The surface this binder covers is a patch of strand and neighbouring helix, where nonpolar side chains lie among aspartates on the strand side and basic residues on the helix side. It belongs to a DUF4160 domain-containing protein from Pseudomonadota, and the sequence used here may be just one domain of it.

Target sequence: MPAILTLNGLKVVIYPADHRPAHVHVQGAGFEIVFDLNCPDGPLDVRNIKGNVSNASIRRVAKLIVPSLSTLCGAWRDIHGNYK

Starting minibinder, 94 residues: SLSLKELAALTKKYMKAGDYVKMAIAAREYMKKALAEGKVDEISDEGDTEDALSKKTLKEIFKILEEKKKNASSSEKRLYNRALAWKYVMIDDD

Modelled complex:
């Protein structure tokens, strides 16, 4: 599945088969974080974390995603048509 | 929308009252806003401030939610788990 964005080696992915509400999968080495986007205006919400990753790394990922919210919401709408 | 100050106050109010469903909801909203405002990097270890929950308070909240979800309804478990997902963002354990 193609990534919609790559941030510091992390894949940010929206799957065509994903169901509302709007969210993204952030995939790194051995882990995945699912963020609810709460489009269009946020705030970003942590839905789920899977895998073996340090808390510091998870915090760093969350902070990297926040500035991309507008872009990610646009990508979700382009794929799925609505946010909820 | 509520400020960090208001969300921190509500979280502590519901924790003291034993209303753990409302505590989980308020805590999750607090943590979402803290991340959105860039406030997650310098969390005090023990002392709450007027507008910031400390690591000690957050750890107590997460401990309560882990305990309460064991016997919670499905809808309550979902709320508790959504708040618990924030543990890894808010707590920098070594």
């Amino acid at each position: 599945m193609p990534a919609i964005l790559t941030l510091n080696g992390l894949k940010v992915v929206i799957y065509p088969a994903d169901h509302r509400p709007a969210h993204v999968h952030v995939q790194g080495a051995g882990f995945e974080i699912v963020f609810d986007l709460n489009c269009p205006d946020g705030p970003l919400d942590v839905r789920n974390i899977k895998g073996n990753v340090s808390n510091a790394s998870i915090r760093r990922v969350a902070k990297l995603i926040v500035p991309s919210l507008s872009t990610l919401c646009g990508a979700w709408r382009d794929i799925h048509g609505n946010y909820k | 929308s509520l400020s960090l100050k208001e969300l921190a106050a509500l979280t502590k109010k519901y924790m003291k009252a034993g209303d753990y469903v409302k505590m989980a909801i308020a805590a999750r909203e607090y943590m979402k806003k803290a991340l959105a405002e860039g406030k997650v990097d310098e969390i005090s270890d023990e002392g709450d401030t007027e507008d910031a929950l400390s690591k000690k308070t957050l750890k107590e909240i997460f401990k309560i939610l882990e305990e309460k979800k064991k016997n919670a309804s499905s809808s309550e478990k979902r709320l508790y788990n959504r708040a618990l997902a924030w543990k890894y963002v808010m707590i920098d354990d070594d």

All structures, and all verdicts on whether a mutation helps, hurts or leaves binding alone, come from computation rather than measurement.

In the starting model, the binder's helix 2 places R28 and K32 by target D45, and L35 against the target helix. V40 and D41, in the following binder loop, both reach target K63. Helix 4 sets R82, A85 and W86 along the target strand, while binder residues 88 to 91 meet the region around target N55 and R59. This design is the initial running best.

The first variant, Y88→M, ranks worse than the start. The binder's tyrosine, on helix 4, lies against target I49, N55 and I58, and with methionine the binder has no reliable placement. A thin, uncharged chain may be a poor substitute for the ring at this partly polar site.

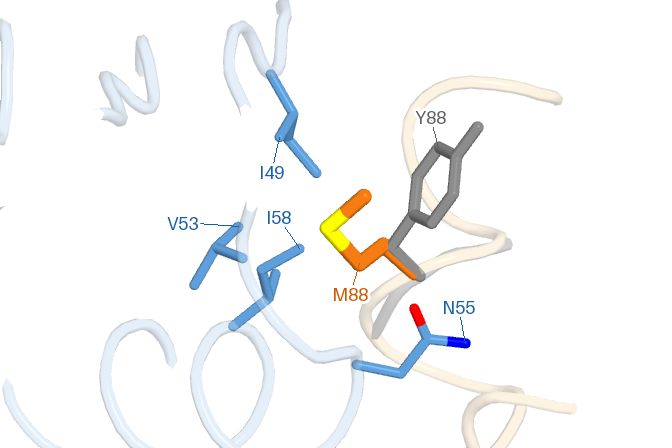
Y88→M overlaid on the earlier pose, with the old side chain in gray, the new one in orange and target I49, V53, N55 and I58 in blue. Dashes in these pictures mark polar contacts in a single prediction; only those that persist from model to model count as bonds in the text.

Y88→L is predicted to destabilize the complex. Leucine looks like a natural partner for target I49 and I58, which the tyrosine touches, yet no convincing arrangement emerges. Together with methionine, this suggests that hydrophobicity alone is not enough here.

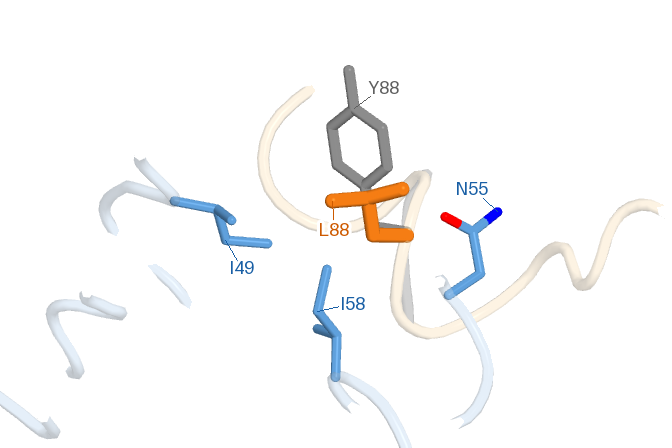
Y88→L on the earlier pose, beside target I49, N55 and I58.

With A36→W, V89→Y and I91→S together, predicted affinity falls sharply. Binder A36, on helix 2, only grazes target P43 and V66, while the backbones of V89 and I91 hydrogen-bond to target R59 and N55, respectively. The new aromatics could crowd the interface, but the variant's geometry is uncertain and no single mutation can be blamed.

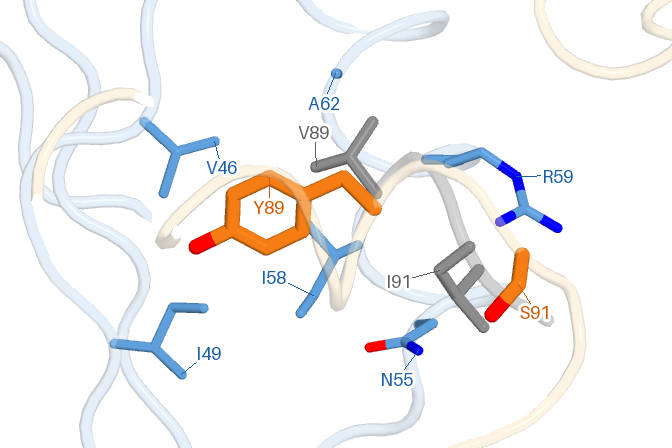
V89→Y and I91→S among target V46, I49, N55, I58, R59 and A62.

The combination of L35→Y, Y88→H and M90→Y ranks far worse. It alters the leucine resting on target A62, K63 and V66, the ring beside target I49 and I58, and the residue whose backbone bonds to target R59. Both contacting helices change at once and no dependable pose results, so the cause stays unresolved.

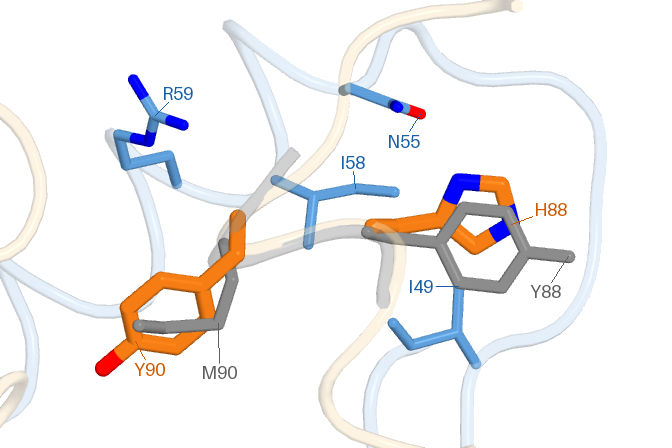
Y88→H and M90→Y superimposed on the earlier pose, with target I49, N55, I58 and R59.

K32→F is expected to give a much weaker binder. The lysine on helix 2 lies across target P43 and D45, offering a carbon chain to the proline and a positive charge near the aspartate. Phenylalanine, which leaves the docking uncertain, is probably too rigid or too nonpolar for that acidic neighbourhood.

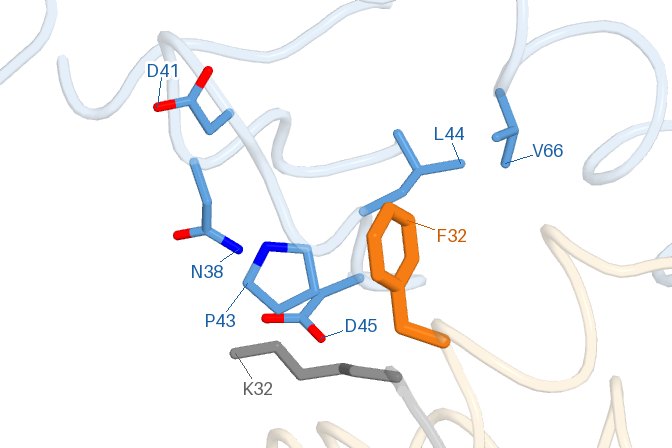
K32→F with target residues including P43, L44, D45 and V66.

When W86→N is made on helix 4, the modelled interface deteriorates badly. Tryptophan covers target D45 and V46 and hydrogen-bonds to the aspartate, whereas the asparagine variant cannot be placed with confidence. In this sequence context, the shorter side chain may give up those contacts with nothing to compensate.

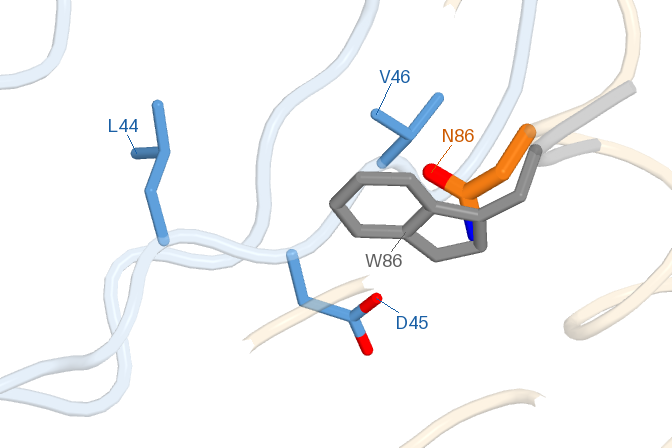
W86→N laid over the earlier pose, next to target L44, D45 and V46.

D41→W, in the binder's loop, is predicted to destabilize the complex greatly. The aspartate sits against target K63 and forms a salt bridge with it. No trustworthy pose shows what tryptophan does, but it cannot supply the negative charge, which is a likely reason for the loss.

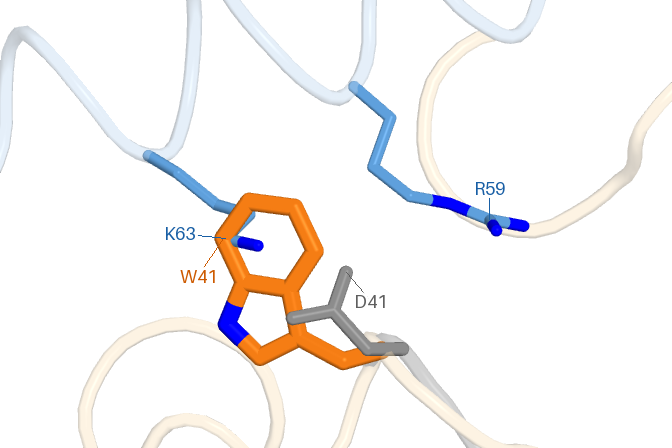
Binder D41→W on the earlier pose, near target R59 and K63.

R28→A ranks far worse than the running best. This helix 2 arginine makes a salt bridge with target D45, and alanine has neither the reach nor the charge for it. The binder no longer settles into a clear position, suggesting that the pairing helps hold it.

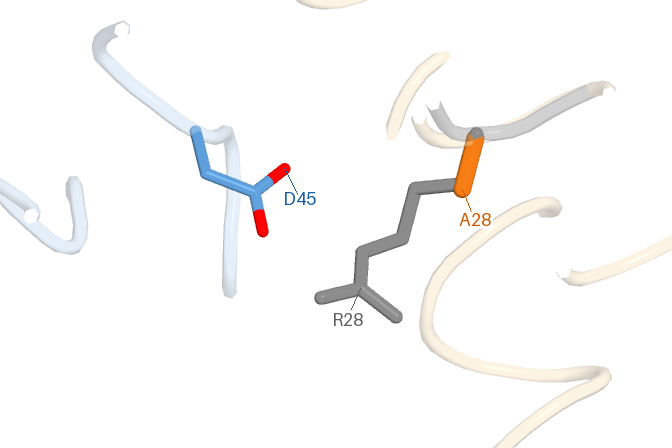
R28→A overlaid on the earlier pose, opposite target D45.

With R28→E, predicted affinity falls. An acid replaces the partner of target D45, and the placement is again unreliable. Losing the positive charge fits both results at this position, though the contacts do not explain why reversal costs less than alanine.

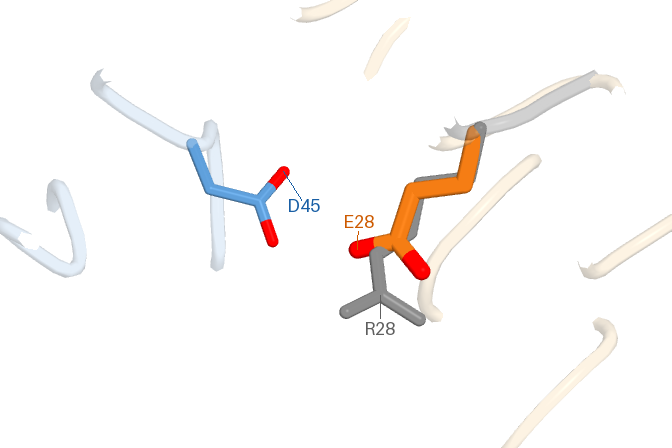
R28→E and target D45, shown in the earlier pose.

A85→G, on helix 4, is predicted to stabilize the complex. Alanine presses on target V46, while glycine only brushes V46 and I49. Elsewhere, binder R82 gains a hydrogen bond to the backbone of target V46, binder V89 meets target A62, and binder D41 adds a salt bridge to target R59, although binder V40 stops packing against that arginine. Removing the methyl group may let the helix seat differently. This variant becomes the running best, and G85 is carried forward.

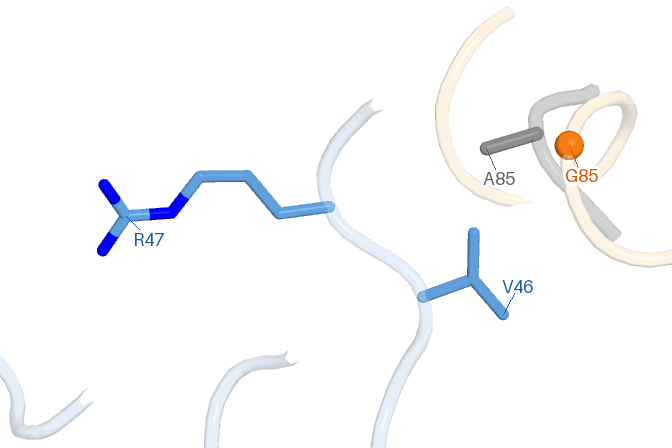
A85→G beside target V46 and R47.

On that background, R82→E makes the modelled interface deteriorate severely. The helix 4 arginine forms salt bridges with target D36 and D45, bonds to the backbone of V46 and leans on R47. Glutamate yields no credible pose, plausibly because it brings negative charge to an already acidic spot.

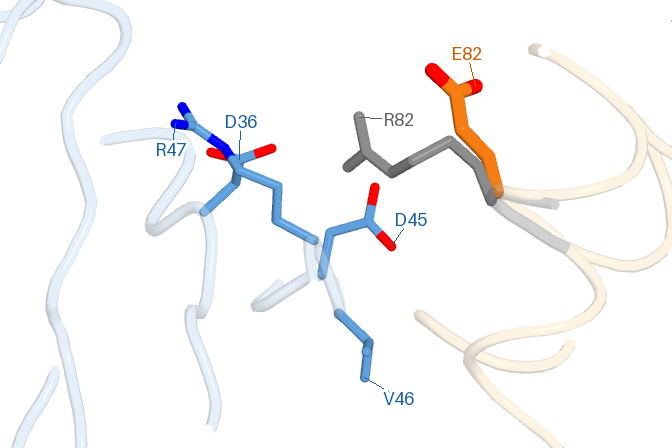
R82→E set on the earlier pose, with target D36, D45, V46 and R47.

W86→A by itself ranks far worse. Alanine cannot reproduce the indole's hydrogen bond to target D45 or its broad cover of D45 and V46, and the binding mode becomes uncertain. As with asparagine, the rest of this particular design apparently does not make up the difference.

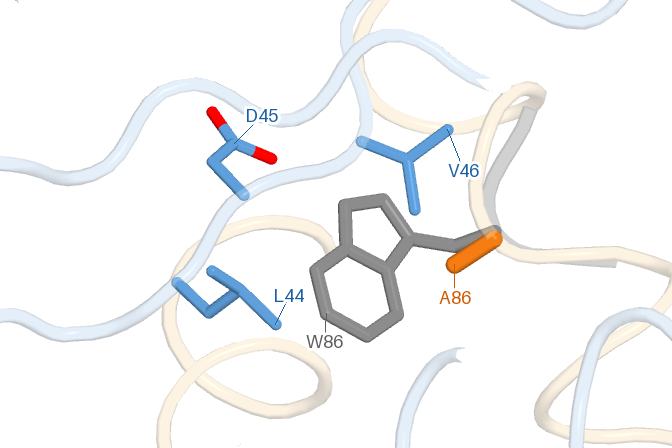
W86→A superimposed on the earlier pose, by target L44, D45 and V46.

Combining K32→R, R82→H and M90→E sends predicted affinity steeply down. In the running best, binder K32 and R82 both form salt bridges with target D45, and the M90 backbone bonds to target R59. Histidine is short and mostly neutral, which makes it a reasonable suspect, but without a clear pose or separate variants the effects cannot be untangled.

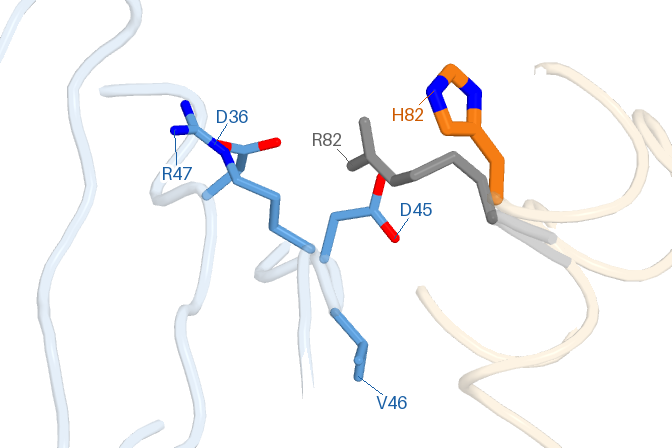
R82→H on the earlier pose, amid target D36, D45, V46 and R47.

The R82→Y variant is expected to be a weaker binder. In place of arginine's contacts with target D36, D45, V46 and R47, tyrosine touches and hydrogen-bonds to the target's own D41, and the whole binder shifts. Binder R78 now meets that same aspartate and binder N81 meets target G42 and P43, but the R28 salt bridge and K32 packing of helix 2 are lost. The new contacts seem not to repay the old ones.

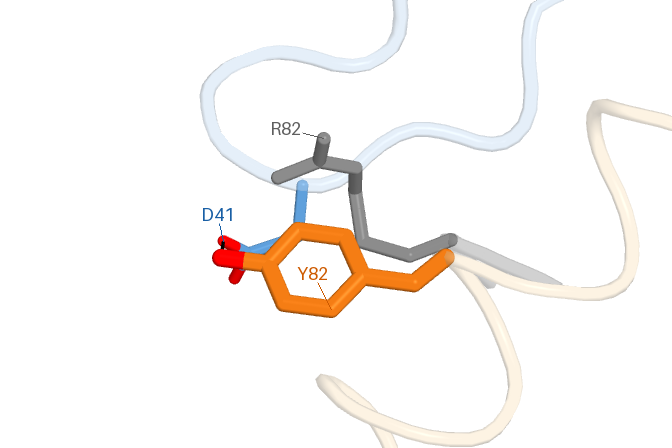
R82→Y near target D41, with the old binder laid onto the new pose.

L35→W, A36→W and V40→S are together predicted to destabilize the complex substantially. Binder L35 already fits against target A62, K63 and V66, and A36 skims target P43 and V66. Binder V40 contacts target K63 and bonds through its backbone to target R59. Adjacent tryptophans may overfill the space, or serine may give up useful packing, and the model is too uncertain to decide.

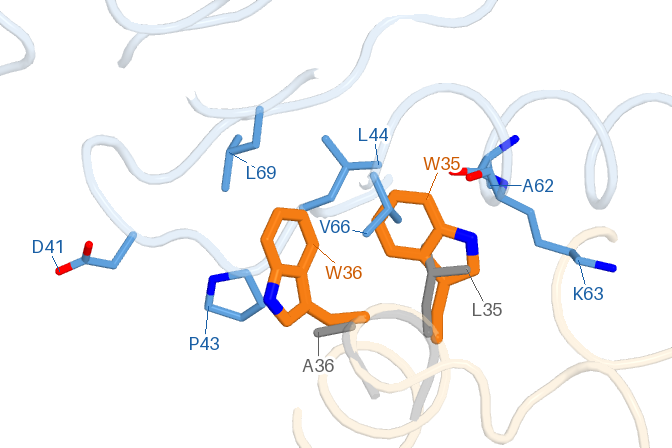
L35→W and A36→W overlaid on the earlier pose, with target residues including P43, A62, K63 and V66.

With Y88→K, predicted affinity rises sharply. Lysine keeps the tyrosine's contacts with target N55 and I58 but lets go of I49. Binder D94 gains a hydrogen bond to target N55 and binder V40 packs against target R59 again, while binder V89 loses touch with target A62. A carbon chain with a charged tip may suit this partly polar site better than methionine or leucine, though those were tried before G85 was present. The contacts do not fully explain so large a gain. K88 joins G85 in the running best.

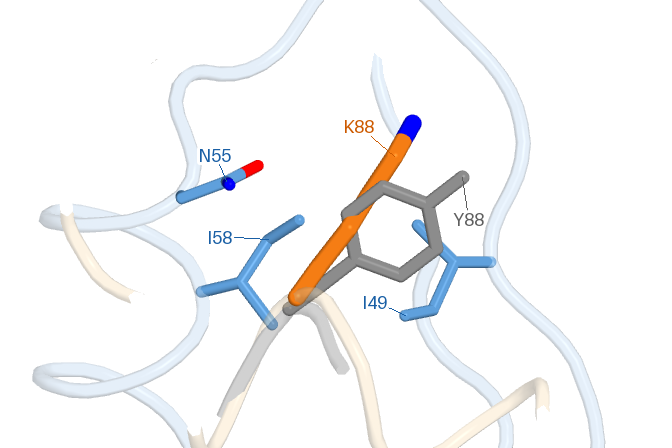
Y88→K alongside target I49, N55 and I58.

The variant carrying R28→N, V89→E and I91→Y ranks far worse. It removes the binder's arginine 28 salt bridge to target D45 and changes residues whose backbones bond to target R59 and N55, leaving no well-defined complex. The earlier single mutations at 28 suggest that the lost charge contributes, but the other changes may too.

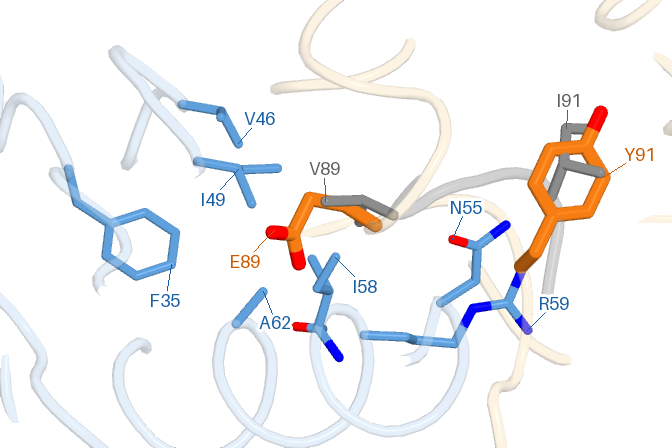
V89→E and I91→Y on the earlier pose, with target residues including V46, N55, I58, R59 and A62.

With S44→A, W86→A and K87→M, the modelled interface improves. Neither binder position 44, in a loop, nor 87, on helix 4, has a consistent target contact before or after. A86 gives up the tryptophan's hold on target D45 and only just reaches V46. Meanwhile, binder V89 gains packing against target R59 and A62, and binder D93 against target S54. Target R59 loses its bonds to the backbones of binder V40 and M90, and its packing with binder D92.

Since W86→A alone ranks far worse, context evidently matters. The accompanying mutations, the K88 now present, or both may change how helix 4 sits, but no variant isolates the cause. All three mutations pass into the running best.

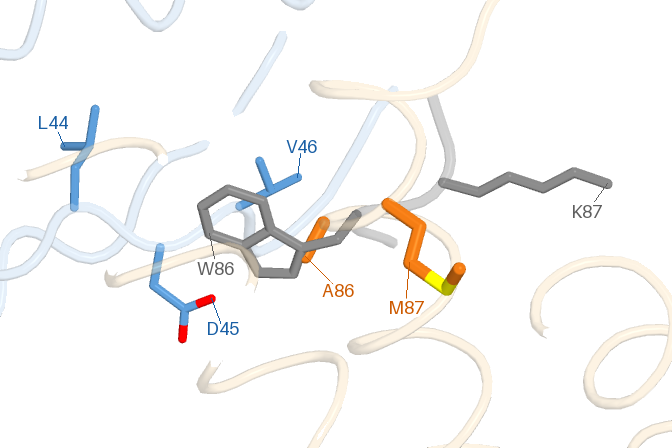
W86→A and K87→M with target L44, D45 and V46.

V89→D is expected to produce a far weaker binder. The valine nestles against target R59 and A62 while its backbone bonds to R59. Aspartate might seem a good match for arginine, yet no reliable pose results. The likely problem is placing a charge at a site of nonpolar packing, where shedding its water is costly.

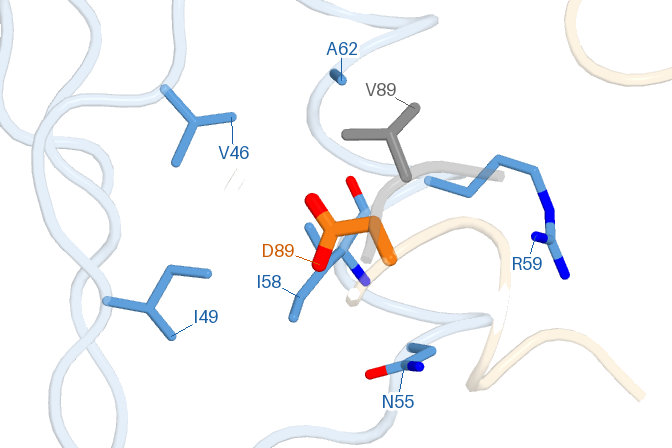
V89→D laid onto the earlier pose, among target V46, I49, N55, I58, R59 and A62.

The overall best design carries S44→A, A85→G, W86→A, K87→M and Y88→K. It ranks far better than the start, and its interface is predicted with confidence.

Final sequence: SLSLKELAALTKKYMKAGDYVKMAIAAREYMKKALAEGKVDEIADEGDTEDALSKKTLKEIFKILEEKKKNASSSEKRLYNRALGAMKVMIDDD

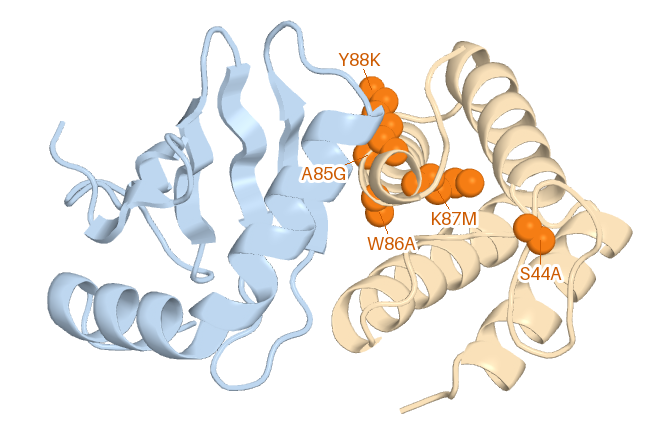
The whole final complex, with the target in pale blue, the binder in pale orange and side chains that differ from the start as orange spheres.

For this target, the predictions favor complementary charges on either side of a closely fitted middle. The acidic side is best met by binder R28, paired with target D45, and R82, paired with target D36 and D45, with K32 lying over target P43 and D45. The basic side is met by acids: binder D41 pairs with target R59 and K63, and binder D92 with R59. Modest aliphatic side chains at binder L35, V40 and V89 provide the packing against the target helix, supported by backbone hydrogen bonds from binder V89 and I91 to target R59 and N55, and by binder D93 at target S54 and N55.

Along helix 4, the predictions prefer glycine to alanine at 85 and, with that in place, lysine to tyrosine at 88. Alanine at 86 is favored only in the design that also has A44, M87 and K88. They argue against removing the charges at binder positions 28, 32, 41 and 82, putting an acid at 89, using methionine or leucine at 88 in the starting context, or shrinking W86 on its own. Extra aromatic bulk at 35, 36 and 89 to 91 also looks unfavorable, though that evidence comes only from combined mutations.